Researcher: The target is the ankyrin repeat-containing protein BDA1-like from Quercus, with this sequence: MEDERVEKLNQAARIVRLNQAALEGDINDFYDLIKEDVKLLEHIDELPFVETPLHKVASATETHIPFAMEMLRLKPSFVRKLNPDGLSPIHVALLNGKTQVVRWLLKVDGDLVRVKGREGMTPLHDAAATEDHLDLLVEFLKVCPDSIEDVTIRNETALHVAVKCKKLEAFKHLVERLQQNKSKNTMLWKRKILNWKDEEGNTVLHVAVSTNQPEASSLLFSIIY

The starting minibinder is: SLKAIIDSLKSFDELMAYMEKVKKEHPERADAIDSLMDAFRKAPGMPLSNLKKILYEFLKQLQ

A model of the two together, with the target as the first chain:
Amino acid sequence: MEDERVEKLNQAARIVRLNQAALEGDINDFYDLIKEDVKLLEHIDELPFVETPLHKVASATETHIPFAMEMLRLKPSFVRKLNPDGLSPIHVALLNGKTQVVRWLLKVDGDLVRVKGREGMTPLHDAAATEDHLDLLVEFLKVCPDSIEDVTIRNETALHVAVKCKKLEAFKHLVERLQQNKSKNTMLWKRKILNWKDEEGNTVLHVAVSTNQPEASSLLFSIIY
Amino acid sequence: SLKAIIDSLKSFDELMAYMEKVKKEHPERADAIDSLMDAFRKAPGMPLSNLKKILYEFLKQLQ
């Protein structure tokens, strides 16, 4: 009882130190912590919804890719781990504008564009919700074209999200990519996505009309034919 | 003159009747026109002027 309480306090303290090492990119302190507690990374990996050191790199002011590379080499599973906010490391990097970290993660695994975080949001959905990351949105679609099919827990495609958030430039890129996907039958694939209904029974056109977006509606007309 | 025709529409019913006329004149686009008509029906409370602007943008593509 007393020994278990002390060990939990010591473990919590090591997690705090590990997170600080991640924020600073301190590989030496990282290895010191692993030597002190050989089960530290495994214990973190066993927790549901935990802030890993990779999440800390994704939010850090300075970019510490060498630290992230070493962490991921030892615990590859951290790349998809959700923190208490329901965000994976690529979600955190995207939302904090860490474009170099986002691009590095895409080189590690391009399917990270399809990882679902809180509300079933993928990185593509998050990028579609804002115009802060149009270059990354285009890159996501290039690396993982099938991600345009993914839906949130409310049955929303990235097209729905872009229109609902009134992000016309993000919407334009999504429409352009929908027309250019060479790996699918373009007509049937376009019809599936354009006719997809969210939780309220609304297609993207329904949302564009009901939110008074004539330019978004016009773009949809150009591809429905 | 397209803008003039649309501007002359005084009600939702007139707007929908005009869209039915356009559908008959453009059977190759009937699915797109039906989709737009369904979207208009699902947007209660939308001002007529807003629906006219959306319709104008759609019909420009038929020209």
């Amino acid at each position: 009882m007393e020994d278990e309480r002390v060990e939990k306090l010591n473990q919590a303290a090591r997690i705090v130190r590990l997170n600080q090492a991640a924020l600073e990119g301190d590989i030496n302190d990282f290895y010191d912590l692993i030597k002190e507690d050989v089960k530290l990374l495994e214990h973190i990996d066993e927790l549901p919804f935990v802030e890993t050191p990779l999440h800390k790199v994704a939010s850090a002011t300075e970019t510490h890719i060498p630290f992230a590379m070493e962490m991921l080499r030892l615990k590859p599973s951290f790349v998809r781990k959700l923190n208490p906010d329901g965000l994976s490391p690529i979600h955190v990097a995207l939302l904090n504008g860490k474009t170099q970290v986002v691009r590095w993660l895409l080189k590690v695994d391009g399917d990270l564009v399809r990882v679902k975080g809180r509300e079933g949001m993928t990185p593509l959905h998050d990028a579609a919700a804002t115009e802060d990351h149009l270059d990354l949105l285009v890159e996501f679609l290039k690396v993982c074209p099938d991600s345009i099919e993914d839906v949130t827990i409310r049955n929303e495609t990235a097209l729905h999200v872009a229109v609902k958030c009134k992000k016309l430039e993000a919407f334009k890129h999504l429409v352009e990519r929908l027309q250019q996907n060479k790996s699918k039958n373009t007509m049937l694939w376009k019809r599936k996505i354009l006719n997809w209904k969210d939780e309220e029974g609304n297609t993207v056109l329904h949302v564009a009309v009901s939110t008074n977006q004539p330019e978004a509606s016009s773009l949809l007309f150009s591809i429905i034919y | 003159s397209l803008k003039a025709i649309i501007d002359s529409l005084k009600s939702f019913d007139e707007l929908m009747a005009y869209m039915e006329k356009v559908k008959k004149e453009h059977p190759e686009r009937a699915d797109a026109i039906d989709s737009l008509m369904d979207a208009f029906r699902k947007a209660p409370g939308m001002p007529l002027s807003n629906l006219k602007k959306i319709l104008y943008e759609f019909l420009k593509q038929l020209q």

Modeller: Every structure and every effect on binding described here comes from computation, not experiment.

Researcher: State how the binder mutation D31E alters the interaction with the target.

Modeller: The predicted interaction is enhanced. On the binder's third helix, D31 only grazes target R191. Glutamate, a carbon longer, forms a salt bridge with R191 and rests against target Y225. The extra reach probably helps, though either contact could be responsible. D31E becomes the incumbent, the design to beat.

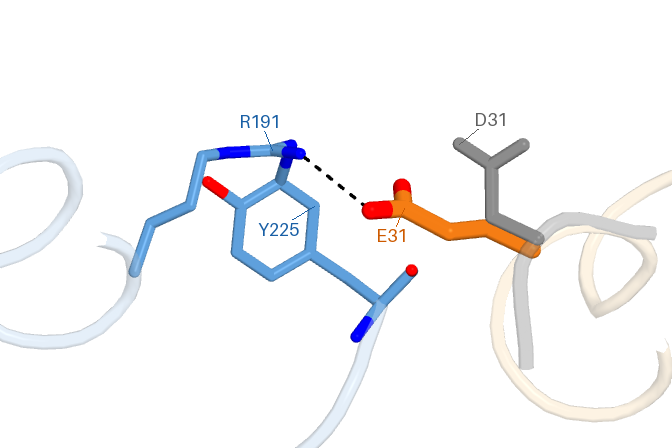
D31E beside target R191 and Y225, with the old side chain gray, the new one orange and target residues blue. Here and below, any dashes link polar atoms that lie close in one sampled model; the text counts only contacts that most of the models share.

Researcher: True or false: L62M strengthens binding to the target.

Modeller: False; modelled binding gets weaker. L62, on the binder's fourth helix, lies against target F221, whereas methionine finds no lasting contact. Binder R29 also loses its hydrogen bond to the F221 backbone. Branched leucine may settle against the ring more readily than flexible methionine. L62 stays.

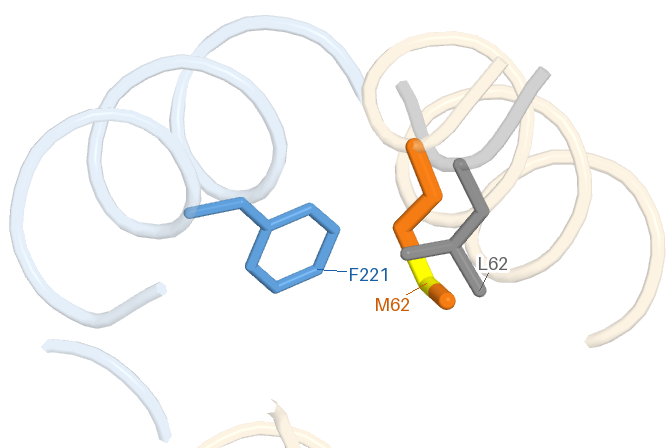
L62M beside target F221.

Researcher: Tell me what L36M+L62M does to affinity for the target.

Modeller: It lowers predicted affinity sharply. In the third helix, L36 brushes target L205 and V209, while M36 leans on target F221. M62 again gives up leucine's contact with F221, and binder A39 loses its packing against L205. The pair fares worse than L62M did, but that does not tell us how L36M behaves alone. Neither is kept.

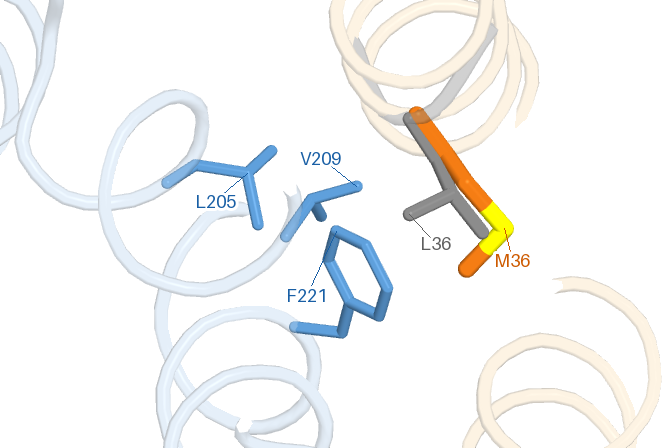
L36M beside target L205, V209 and F221.

Researcher: Judge the N50L variant: does binding to the target drop?

Modeller: Yes, computed binding drops steeply. N50, in the fourth helix, sits against N212 in a target loop. With leucine, the binder cannot be placed reliably, so there are no new contacts to read. My inference is that this polar neighbour suits a polar side chain better than a hydrocarbon. The incumbent stands.

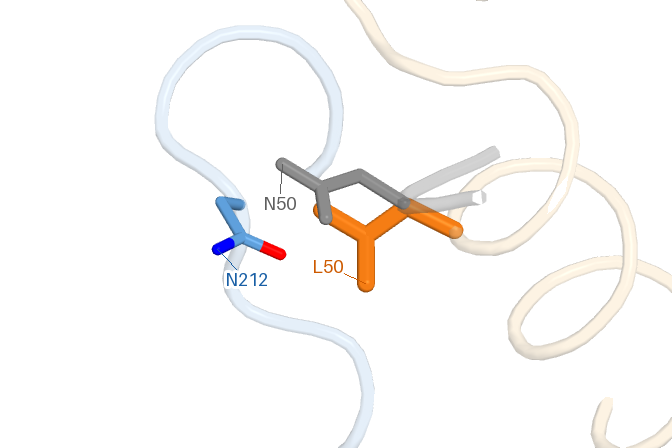
N50L beside target N212.

Researcher: Would E31V+S35A outcompete the incumbent for the target?

Modeller: Yes, the prediction is that it would. Valine gives up the salt bridge to target R191 but still meets Y225, so a charge at binder position 31 appears dispensable. A turn along the third helix, A35 keeps serine's light touch on target L205 and also grazes I224. Small nonpolar side chains plausibly suit this hydrophobic patch, though neither mutation can take the credit alone. Both are carried forward.

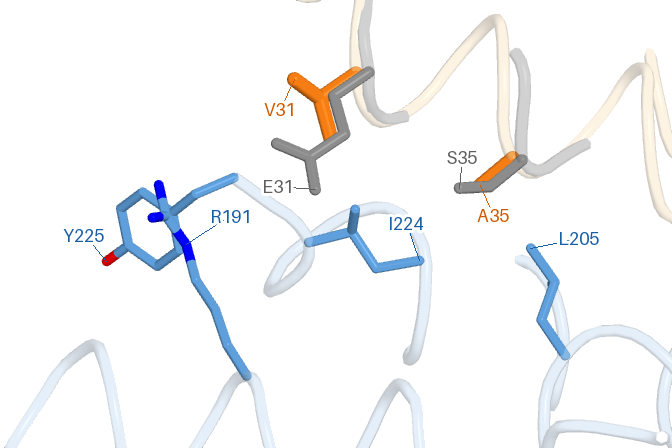
E31V+S35A beside target R191, L205, I224 and Y225.

Researcher: Is binding to the target preserved in A32F+N50L?

Modeller: No, it is predicted to be greatly reduced. In the incumbent, A32 on the third helix nestles against target I224, and N50 against target N212. The variant has no dependable bound arrangement. N50L did that by itself, so this round says little about phenylalanine at position 32. Both are dropped.

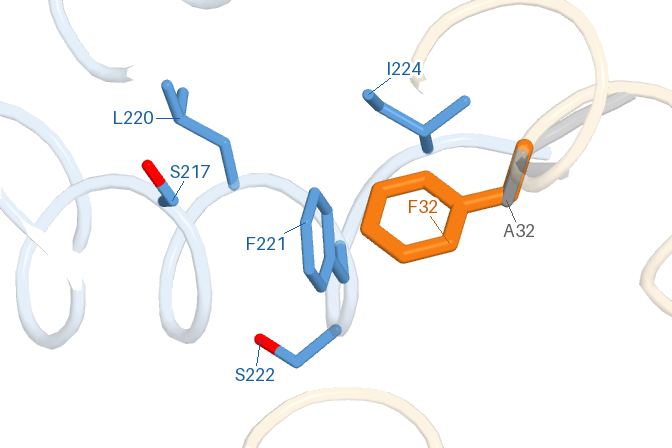
A32F, with the variant laid onto the earlier design's pose, beside target S217, L220, F221, S222 and I224.

Researcher: How does L36R alter the interaction between binder and target?

Modeller: The modelled interaction is greatly diminished. The incumbent's L36 contacts target F221, and with arginine the binder's placement becomes uncertain. A likely reason is the cost of burying a long, charged side chain against a hydrophobic surface. Leucine remains.

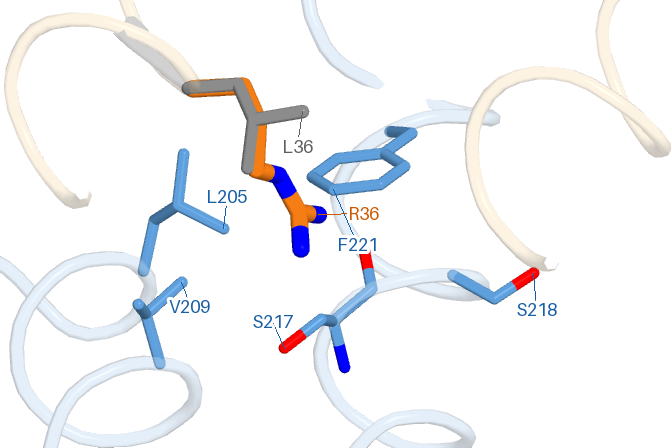
L36R, overlaid on the earlier design's pose, beside target L205, V209, S217, S218 and F221.

Researcher: True or false: A32Y+Q61Y strengthens binding.

Modeller: False; predicted binding gets much weaker. Y32 contacts target I224 as alanine does. On the fourth helix, Y61 lies against target F221 and S222 but lacks glutamine's hydrogen bonds to S218 and the backbone of S218 and S222. Binder R29 loses its bond to the F221 backbone, and binder V31 leaves target Y225. New packing of binder L36 against target L205, and a hydrogen bond from binder N50 to target N212, do not compensate. Added bulk may shift the binder, but the blame cannot be assigned to either tyrosine. Neither is adopted.

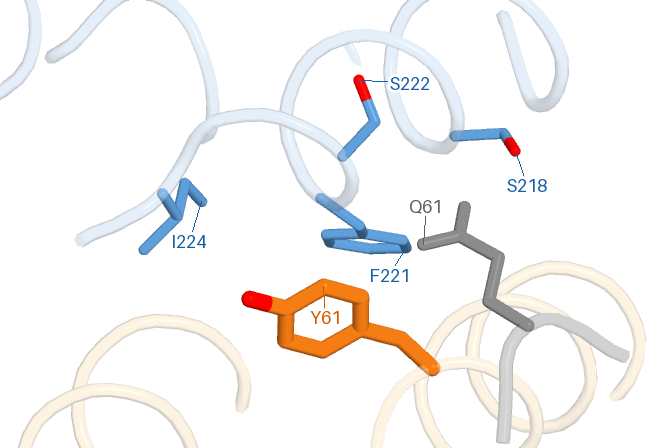
Q61Y beside target S218, F221, S222 and I224.

Researcher: Tell me what A39M does to affinity.

Modeller: It lowers expected affinity by a wide margin. A39, on the third helix, fits against target L205, H206 and V209. The methionine variant yields no trustworthy complex, which suggests that there is room here for a methyl group and little more. A39 stays.

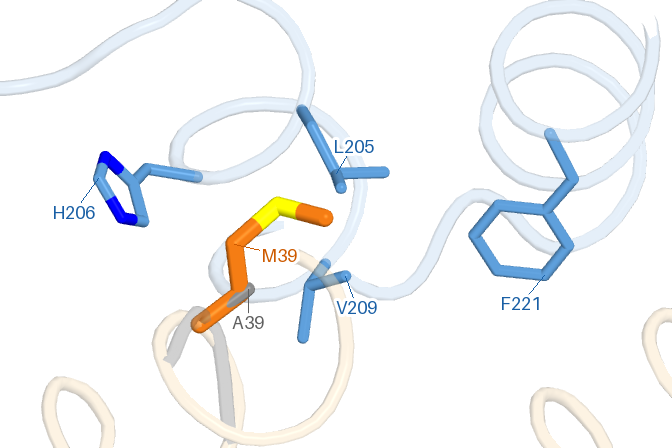
A39M, overlaid on the earlier design's pose, beside target L205, H206, V209 and F221.

Researcher: Judge F58V: does binding drop?

Modeller: No, computed binding climbs. F58, on the fourth helix, contacts only target F221, whereas valine meets S217 and S218 as well. Neighbouring binder E57 now rests on target P214 and hydrogen-bonds through its backbone to S218. The smaller side chain seems to let the binder and target helices sit closer. F58V joins the incumbent.

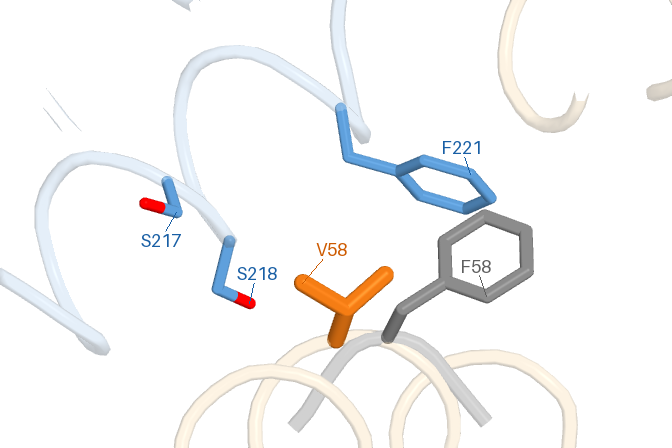
F58V beside target S217, S218 and F221.

Researcher: Would K42N outcompete the incumbent?

Modeller: Plausibly not; they are predicted to be evenly matched. K42, at the end of the third helix, hydrogen-bonds to target N202 and the G201 backbone and lies along H206. Asparagine merely skims H206. Those bonds may be worth little because water can satisfy the same groups. The incumbent keeps K42.

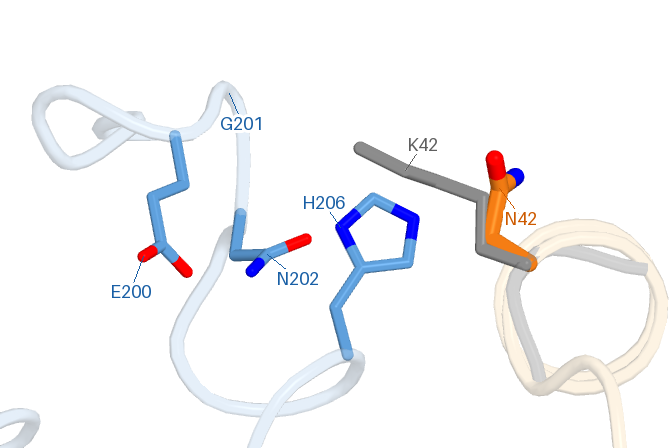
K42N beside target E200, G201, N202 and H206.

Researcher: Is binding preserved in V31E+N50D?

Modeller: Yes, modelled binding is essentially preserved. E31 restores the salt bridge to target R191 and still touches Y225, while D50 sits against target N212 as asparagine does. Binder M46 and L62 gain contacts with target V209 and F221, respectively. Aspartate resembles asparagine in size and is polar, which may be why it is tolerated where leucine is not, although the mutations could offset each other. The incumbent is unchanged.

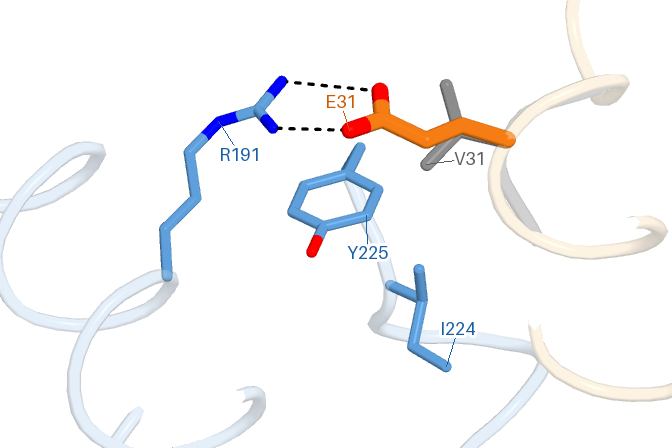
V31E beside target R191, I224 and Y225.

Researcher: State how K42F+Q61T alters the interaction.

Modeller: It leaves the predicted interaction about the same. F42 keeps the contact with target H206 but cannot hydrogen-bond to G201 or N202. Q61 bonds to target S218 and rests against F221 and S222, while the shorter threonine only brushes S218 and F221. Binder L62 gains contact with F221. Either the lost bonds matter little or packing makes up for them. Neither mutation is retained.

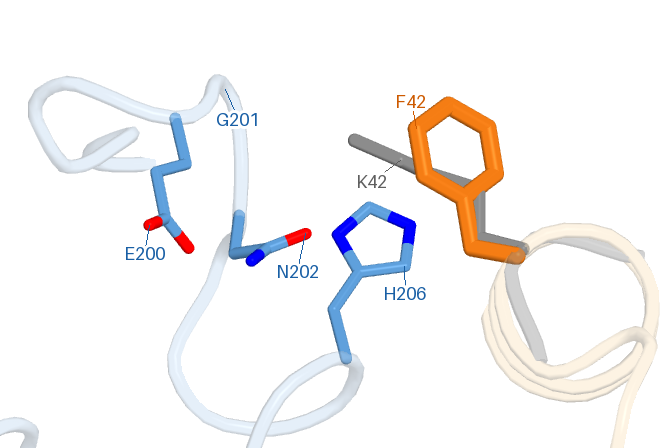
K42F beside target E200, G201, N202 and H206.

Researcher: True or false: L36M alone strengthens binding.

Modeller: False; computed binding is essentially unchanged. In this incumbent, L36 lightly touches target L205, V209 and F221. Methionine makes fuller contact with L205 and F221 for no clear gain. Unlike arginine, it keeps the position hydrophobic, which probably suffices. The large loss with L36M+L62M may therefore depend on that pairing or on the earlier incumbent. L36 stays.

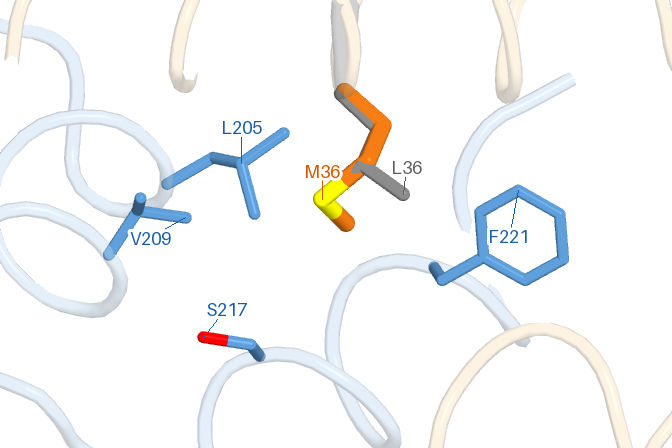
L36M beside target L205, V209, S217 and F221.

Researcher: Tell me what K42Y+Q61F does to affinity.

Modeller: It leaves expected affinity about where it is. Y42 lies against target H206 without lysine's hydrogen bonds. F61 only grazes target S218, giving up glutamine's bonds and packing, while binder L36 settles against target F221. A ring at position 61 is tolerated here, which casts suspicion on A32Y in the A32Y+Q61Y round without isolating it. The incumbent stands.

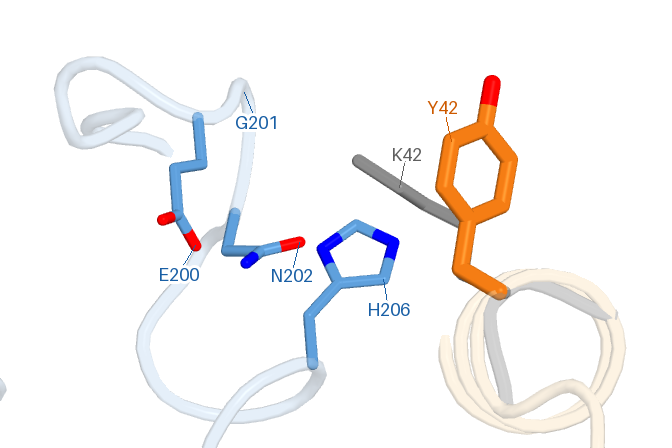
K42Y beside target E200, G201, N202 and H206.

Researcher: Which design is best overall?

Modeller: The one carrying D31V+S35A+F58V, which is predicted to bind far better than the start and has a confidently modelled interface: SLKAIIDSLKSFDELMAYMEKVKKEHPERAVAIDALMDAFRKAPGMPLSNLKKILYEVLKQLQ

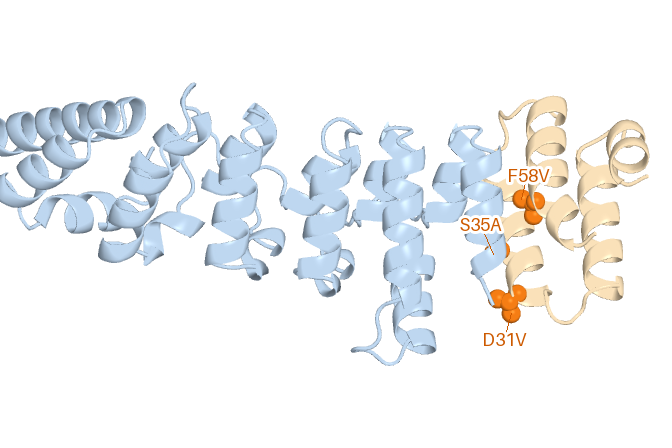
The whole final complex, with the target pale blue, the binder pale orange and the side chains that differ from the start as orange spheres.

Researcher: What does this target want from a binder?

Modeller: The predictions favor close packing of the binder's third and fourth helices against a largely hydrophobic target surface formed by L205, V209, P214, F221, I224 and Y225. Compact side chains do well: alanine at binder position 39 against target L205, H206 and V209, and valine at 58 against target S217, S218 and F221. Alanine also looks suitable at 32 and 35, though the evidence there comes from paired mutations.

Binder position 36 appears to need a hydrophobic residue such as leucine or methionine, and 62 does better with leucine than methionine. Position 31 suits a side chain that reaches target Y225, such as valine or glutamate, and 50 a small polar one beside target N212. Binder R29, I33, F40, A43, M46, I54 and E57 also line the interface, and D38 hydrogen-bonds to target H206, but their preferences are untested. Positions 42 and 61 accept varied replacements despite their hydrogen bonds.

The predictions argue against arginine at 36, leucine at 50, and bulk at 39, 58 and possibly 32.